# Designing a minibinder against a BolA family regulator

The target is a BolA family transcriptional regulator from Rickettsiales.

Target sequence: MHQVIKSNISSIIKDKLQKNLKVIFLDLKDDSHLHIGHNDQAKQGNTHFSLTVAAKEFENINLLSRHKMINAILKQELEIIHALRIKAYTGKEYLNKYDMQKACLQNEDI

Starting binder: SMEELEDLVRSMREEYGEDLPDLYEEFERILRRYRGRLSPAEIVRLMLRALRKYSGRAADQVEMILEQMHELEEMAEEMRRRRGGRRNQ

Structure prediction before any mutation:
């Protein structure tokens, strides 16, 4: 049924978020290359990540509480990676972000 | 906002309070001195400076939150202009 996926921290992070949140949007990028020179392990990847997530559970809770929820879900993984940058949106906030990006692209200068 | 700032302080106290009592005394001093005189964002920056003395990692996390707070405030202001522009004209 499934190919055997070699364990990597990125897949584990995505899976945990999708199991614990009603995810509307999820993107996880490996940013380790932007930190070469701070840490020898950054040259190997899998050390610095940027997470963008929109979820229904973030409705009506403040930004700090959203970050706290994500940190609790990923407690074990945050001990393994060096850093995780988080952007946490409600569904409405994510739609507003998308609409603002779309309007900007449609108004590109010539 | 002050509400988000107060929630941040409460959350940090719950997470680290028994390990860093001097930090939370400093946070209370900053709030007492600057509430009503500085913006919540400016107060958060002062608290970030105090936090960095104790934990660079925790300070980086708060800095991320501040950056997203600015983004969300800009988005909210833009949405207000689209809905409330008739108030000025």
């Amino acid at each position: 049924m499934h190919q055997v996926i070699k364990s990597n921290i990125s897949s584990i992070i995505k899976d945990k978020l999708q199991k614990n949140l009603k995810v509307i949007f999820l993107d996880l990028k490996d940013d380790s290359h932007l930190h070469i020179g701070h840490n020898d392990q950054a040259k190997q990847g899998n050390t610095h990540f940027s997470l963008t997530v929109a979820a229904k559970e973030f409705e009506n809770i403040n930004l700090l509480s959203r970050h706290k929820m994500i940190n609790a879900i990923l407690k074990q993984e945050l001990e393994i990676i060096h850093a995780l940058r988080i952007k946490a949106y409600t569904g409405k906030e994510y739609l507003n972000k998308y609409d603002m990006q779309k309007a900007c692209l449609q108004n590109e200068d010539i | 906002s002050m509400e988000e700032l107060e929630d941040l302080v409460r959350s940090m106290r719950e997470e680290y309070g028994e390990d860093l009592p001097d930090l939370y005394e400093e946070f209370e001093r900053i709030l007492r001195r600057y509430r009503g005189r500085l913006s919540p964002a400016e107060i958060v920056r002062l608290m970030l400076r105090a936090l960095r003395k104790y934990s660079g990692r925790a300070a980086d996390q708060v800095e991320m939150i501040l950056e997203q707070m600015h983004e969300l405030e800009e988005m909210a202001e833009e949405m207000r202009r689209r809905r409330g522009g008739r108030r000025n004209q």

All structures here are modeled, so read every binding outcome as a prediction rather than a measurement.

## Binder helices 4 and 1

Problem: Would Ile65→Tyr with Gln68→Tyr tighten or loosen the grip of the starting binder, our first reference?

Solution: Loosen it greatly, the prediction says. On helix 4, Ile65 rests against target Leu63, Leu64 and His67, while Gln68 hydrogen-bonds to target His67 and the Ala88 backbone. The mutant has no reliable placement, perhaps because two rings overcrowd this patch.

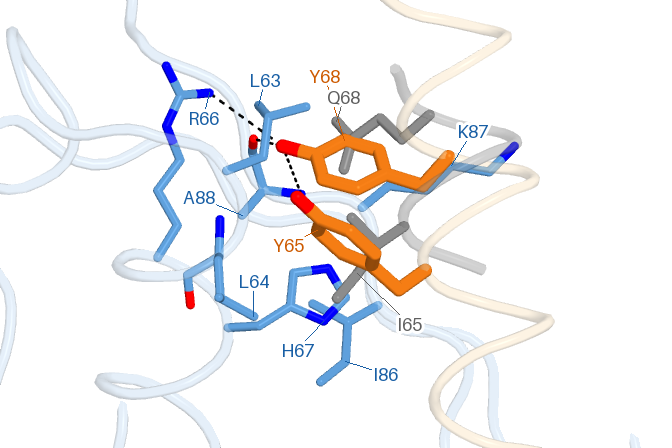
Ile65→Tyr and Gln68→Tyr, with old side chains gray, new ones orange, and target residues, including Leu63, His67 and Ala88, blue. Throughout, dashed lines are the polar contacts of just the one model drawn; a bond that most other predictions lack is treated as absent in the text.

Problem: Would Leu8→Gln with Gln61→Glu be a step backward?

Solution: Yes, predicted binding worsens sharply. Leu8, on helix 1, leans on target Leu64, and Gln61 grazes target Asn71. No dependable pose emerges; making a greasy contact polar may hurt, as may the added charge.

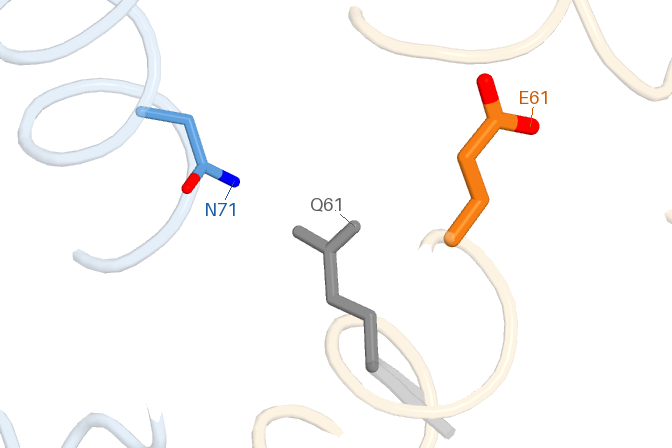
Gln61→Glu near target Asn71, overlaid on the reference pose.

Problem: Does Gln68→Gly with Met79→Gln disrupt association with the target?

Solution: No, modeled association is about the same, and the reference stays. Gly68 gives up both hydrogen bonds, but Gln79 adds one to target Asn96, and binder Glu71 gains a salt bridge to target Lys97. Either these compensate, or Gln68's bonds matter less than they appear to.

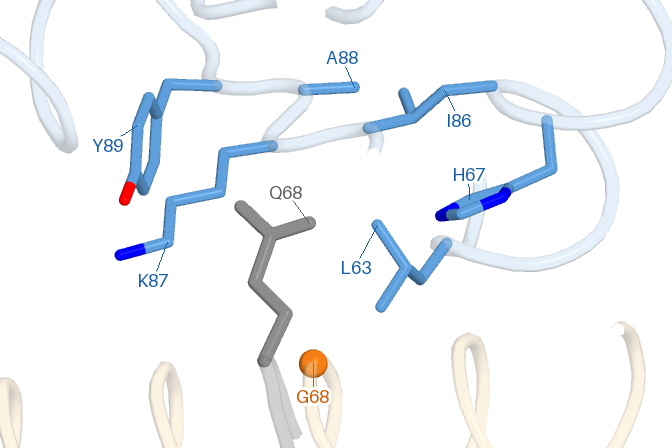
Gln68→Gly beside target Leu63, His67 and Ala88.

Problem: Is the mutant with Gln68→Val and Glu71→Leu a stronger binder than the reference, or a weaker one?

Solution: A far weaker one, by prediction. Leucine cannot make Glu71's hydrogen bond to target Tyr89, and branched valine may fit position 68 poorly. The pose is too uncertain to confirm either idea.

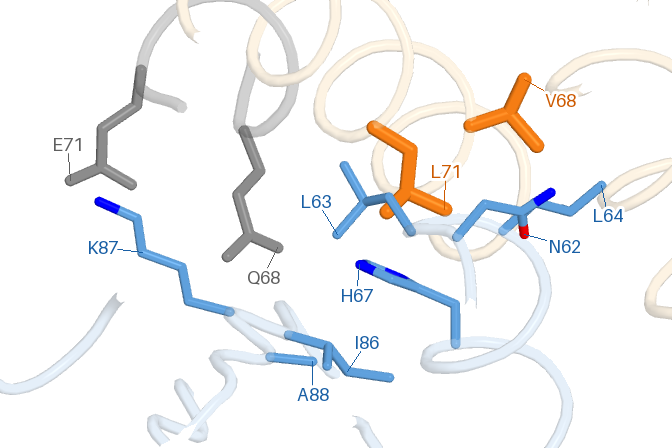
Gln68→Val and Glu71→Leu on the reference pose, near target Leu63, His67 and Lys87.

Problem: Would Glu14→Gln with Glu67→Pro tighten or loosen the grip?

Solution: Loosen it severely in the model. Glu14 has no lasting target contact, whereas Glu67 forms a salt bridge with target Arg85. Proline removes that charge and probably distorts helix 4, which could explain the lack of a convincing pose.

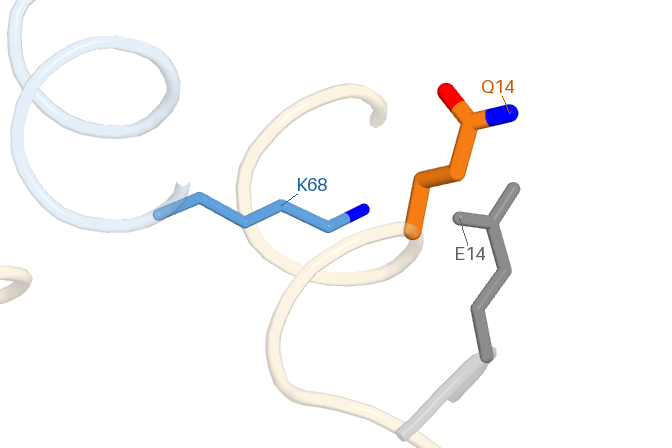
Glu14→Gln near target Lys68, overlaid on the reference pose.

Problem: Would Leu8→Met with Gln68→Met set the binder back?

Solution: Yes, computed binding falls a long way. Methionine is hydrophobic, but may not reproduce Leu8's fit against target Leu64 or Gln68's among target Leu63, Lys87 and Ala88. The mutant cannot be placed with confidence.

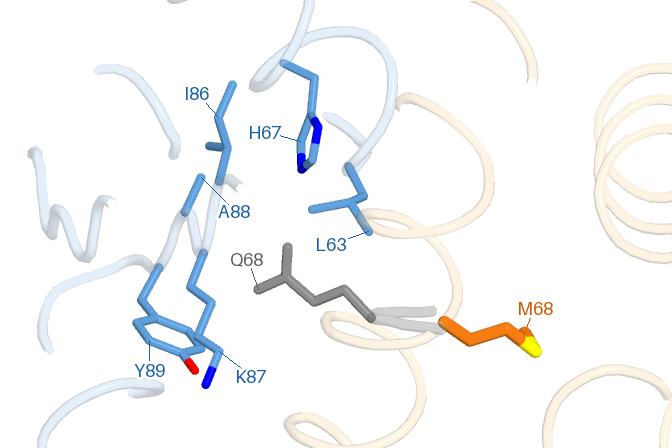
Gln68→Met among target Leu63, Lys87 and Ala88.

## The surroundings and center of the binding face

Problem: Does Glu18→Arg with Leu46→Glu disrupt association?

Solution: No, association is predicted to improve, and this mutant becomes the reference. Neither position, on helices 1 and 3 respectively, holds a target contact before or after. Binder Glu71 gains the bridge to target Lys97, but it also did so in the neutral glycine mutant, so the contacts leave the gain unexplained.

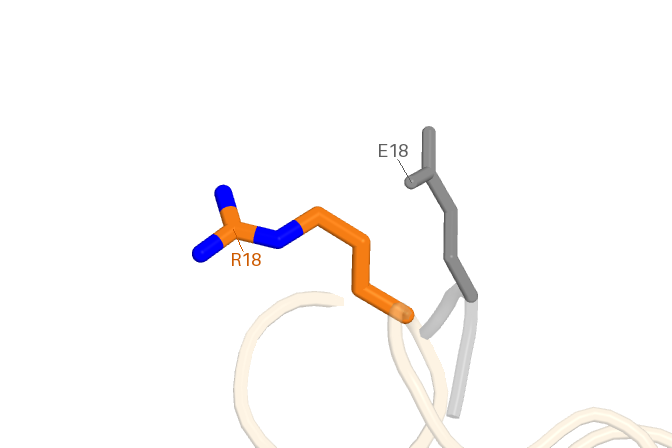
Glu18→Arg, with the old binder laid onto the new pose and no target residue near enough to draw.

Problem: Does Gln61→Leu with Gln68→Asp make a stronger binder or a weaker one?

Solution: A weaker one, as modeled. Leu61 now lies against target Leu64 and His67. Asp68 hydrogen-bonds to target His67 and forms salt bridges with Arg85 and Lys87, but gives up the Leu63 packing and Ala88 backbone bond. Binder Ser11 and Glu71 also lose packing. The new charge pairs may not repay the cost of stripping water from aspartate.

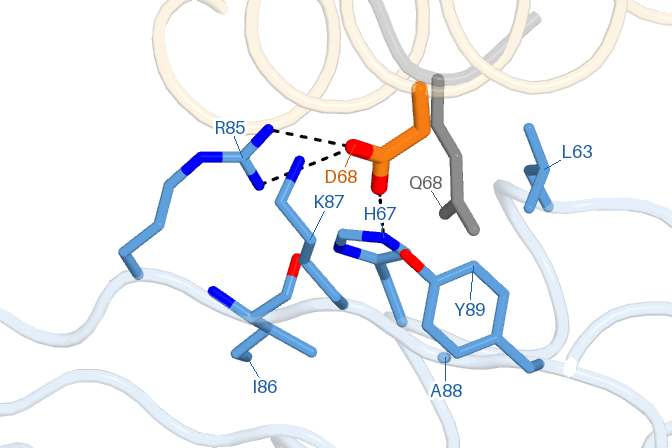
Gln68→Asp with target His67, Arg85 and Lys87.

Problem: Would Glu67→Gln with Gln68→Lys tighten or loosen the hold on the target?

Solution: The predicted hold is much looser. Gln67 loses the bridge to target Arg85, Lys68 keeps only target Leu63, and binder Glu71 loses its bridge to target Lys87. A more positive helix plausibly suits this basic target strand poorly.

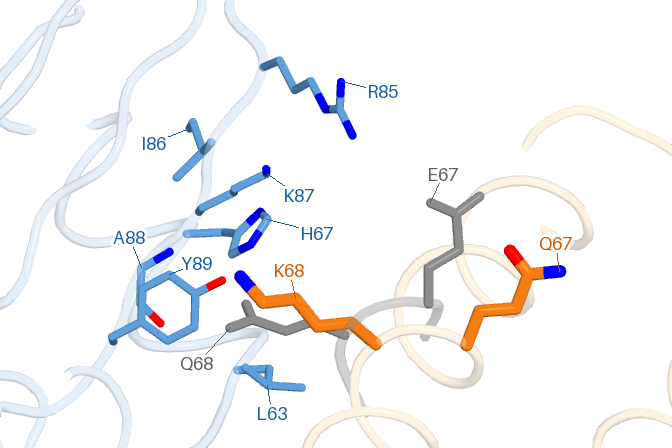
Glu67→Gln and Gln68→Lys near target Leu63, Arg85 and Lys87.

Problem: Would Met64→His with Leu72→Asp be a step backward?

Solution: Yes, expected binding worsens. Met64 lies along target Arg85, which His64 only brushes. Asp72 bonds to target Tyr89 and Lys97 but abandons Leu72's contacts with target Leu63 and Glu93, and binder Glu71 lets go of Tyr89. Polar links seem a poor trade for nonpolar packing here.

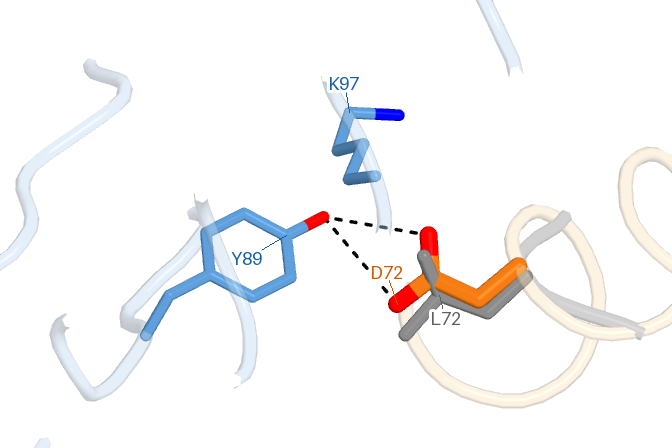
Leu72→Asp with target Tyr89 and Lys97, the old binder laid onto the new pose.

## The rim of the interface

Problem: Does Tyr16→Phe with Glu42→Arg disrupt association?

Solution: No, modeled association is promoted, and both mutations join the reference. Tyr16 skims target Leu64, while neither new residue has a persistent partner. Binder Met64 gains target His67, yet binder Leu8 and Ser11 leave Leu64, and Glu71's bridge to target Lys97 goes. These mixed shifts offer no clear cause.

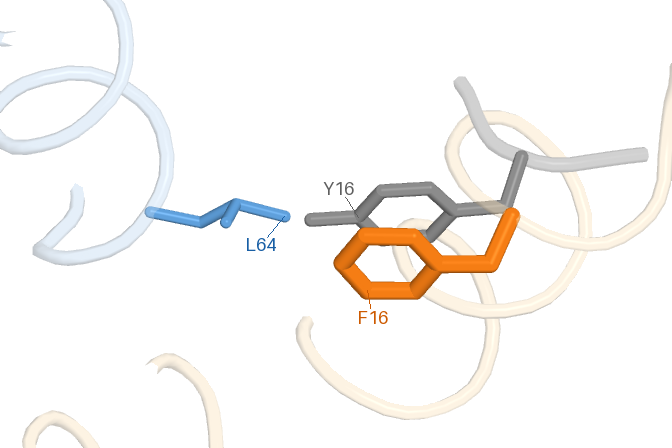
Tyr16→Phe beside target Leu64.

Problem: Which better describes the mutant with Arg57→Leu and Arg82→Gln, stronger or weaker?

Solution: Much weaker, by prediction. Arg57 only grazes target Leu78, as Arg82 does target Asp99, Met100 and Ala103. Such light contacts do not explain why no trustworthy pose remains.

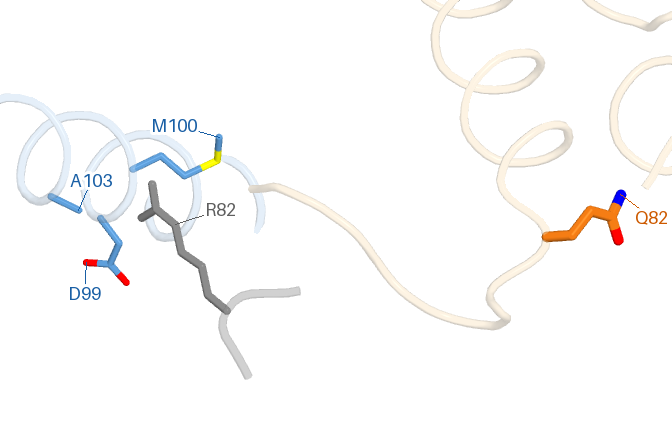
Arg82→Gln on the reference pose, near target Asp99, Met100 and Ala103.

Problem: Would Glu71→Asp with Arg82→Tyr tighten or loosen the grip?

Solution: Loosen it, according to the model. Tyr82 settles against target Ala103, but binder Met75 leaves target Met100. Asp71 keeps a bridge to target Lys87 while losing the hydrogen bond and packing with Tyr89, probably because it is one carbon shorter.

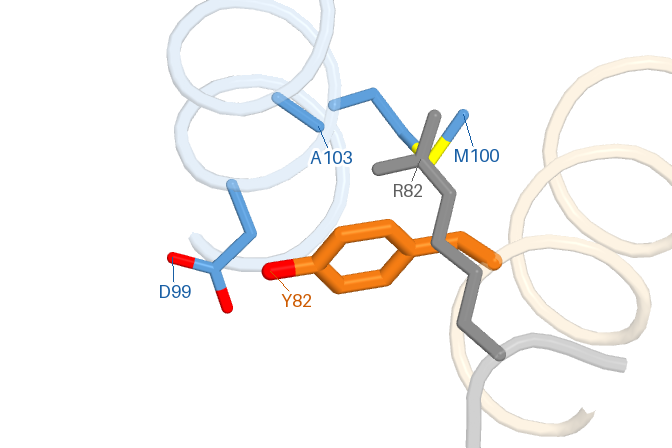
Arg82→Tyr beside target Asp99, Met100 and Ala103.

Problem: Would Arg57→Pro with His70→Leu be a step backward?

Solution: No, it is a predicted step forward, and the new reference. Neither new residue steadily touches the target, but binder Leu8 now nestles against target Asn62, Leu63 and Leu64. Proline is often tolerated near the start of a helix and may adjust how helix 4 sits, though its effect cannot be separated from Leu70's.

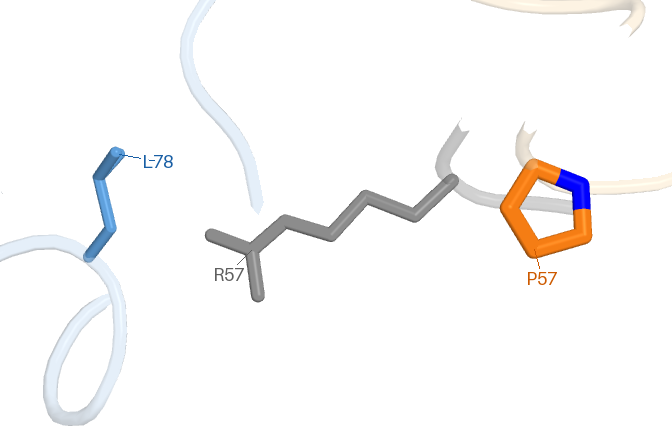
Arg57→Pro near target Leu78.

## The patch around target Leu63 and Leu64

Problem: Does Ile65→Val with Met69→Arg disrupt association?

Solution: No, computed association is essentially unaffected, and the reference stays. Val65 retains target Leu63, Leu64 and His67. Arg69 meets Leu63 as methionine does, presumably through the nonpolar stem of its side chain.

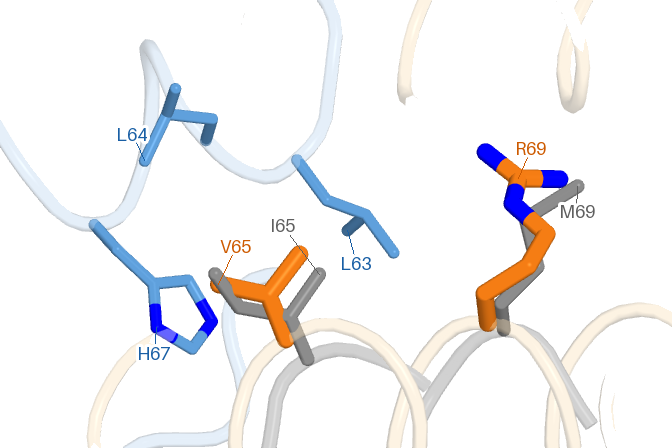
Ile65→Val and Met69→Arg with target Leu63, Leu64 and His67.

Problem: Is the mutant with Ser11→Tyr and Gln68→Leu stronger or weaker than the reference?

Solution: Far weaker in the prediction. Tyr11 trades serine's hydrogen bond to target Asn62 for contact with Leu64 and Lys68, possibly displacing binder Met12 and Glu15, which both leave Leu64. Leu68 still meets target Leu63 and Lys87 and adds Tyr89, but cannot bond to the Ala88 backbone.

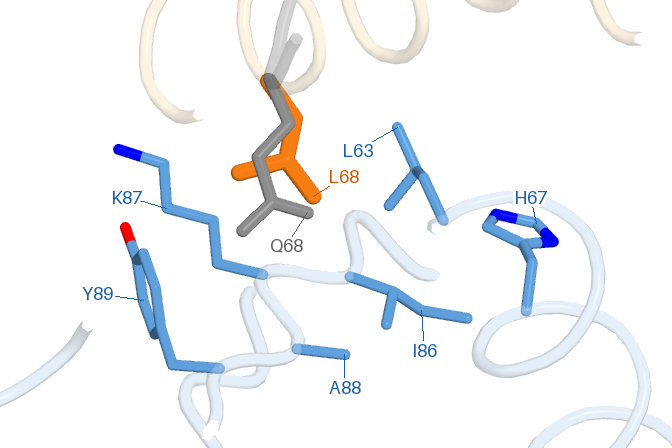
Gln68→Leu among target Leu63, Lys87, Ala88 and Tyr89.

## The whole interface

The best design carries Tyr16→Phe, Glu18→Arg, Glu42→Arg, Leu46→Glu, Arg57→Pro and His70→Leu. It is predicted to bind far better than the start, with a confidently modeled interface.

Final binder: SMEELEDLVRSMREEFGRDLPDLYEEFERILRRYRGRLSPARIVREMLRALRKYSGPAADQVEMILEQMLELEEMAEEMRRRRGGRRNQ

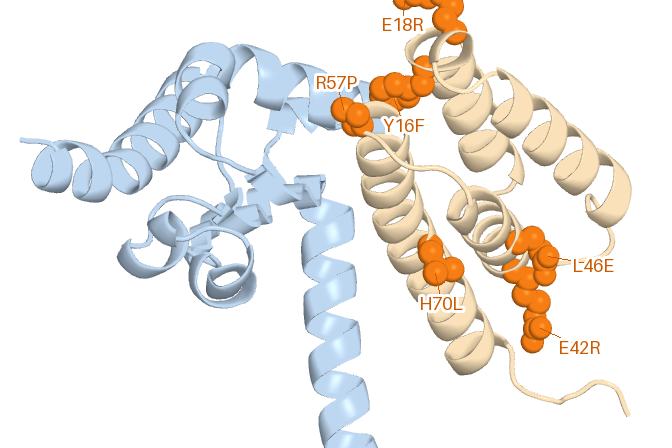
The final complex, with the target pale blue, the binder pale orange and the mutated side chains as orange spheres.

Of these residues, only Phe16 contacts the target in the final model, at Leu64, so the gains are probably largely indirect. Because mutations came in pairs, lessons about single positions are inferences.

The predictions favor nonpolar cover for target Leu63 and Leu64, supplied by binder Leu8, Met12, Phe16, Ile65, Met69 and Leu72, with Val65 and Arg69 tolerated together. Binder Met64 extends that packing to target His67 and Arg85, and Met75 and Met79 carry it to target Met100. Among polar residues, they favor a small hydrogen-bonding side chain at binder position 11 for target Asn62, glutamate at 71 to reach target Tyr89, and glutamine at 68 facing the target's Ala88 backbone. Glycine is the only replacement tried at 68 that appears in a mutant with no predicted loss.

The predictions argue against other side chains at 68, proline in the middle of helix 4, added positive charge opposite target Arg85 and Lys87, and exchanging the packing at binder positions 64 and 72 for polar contacts.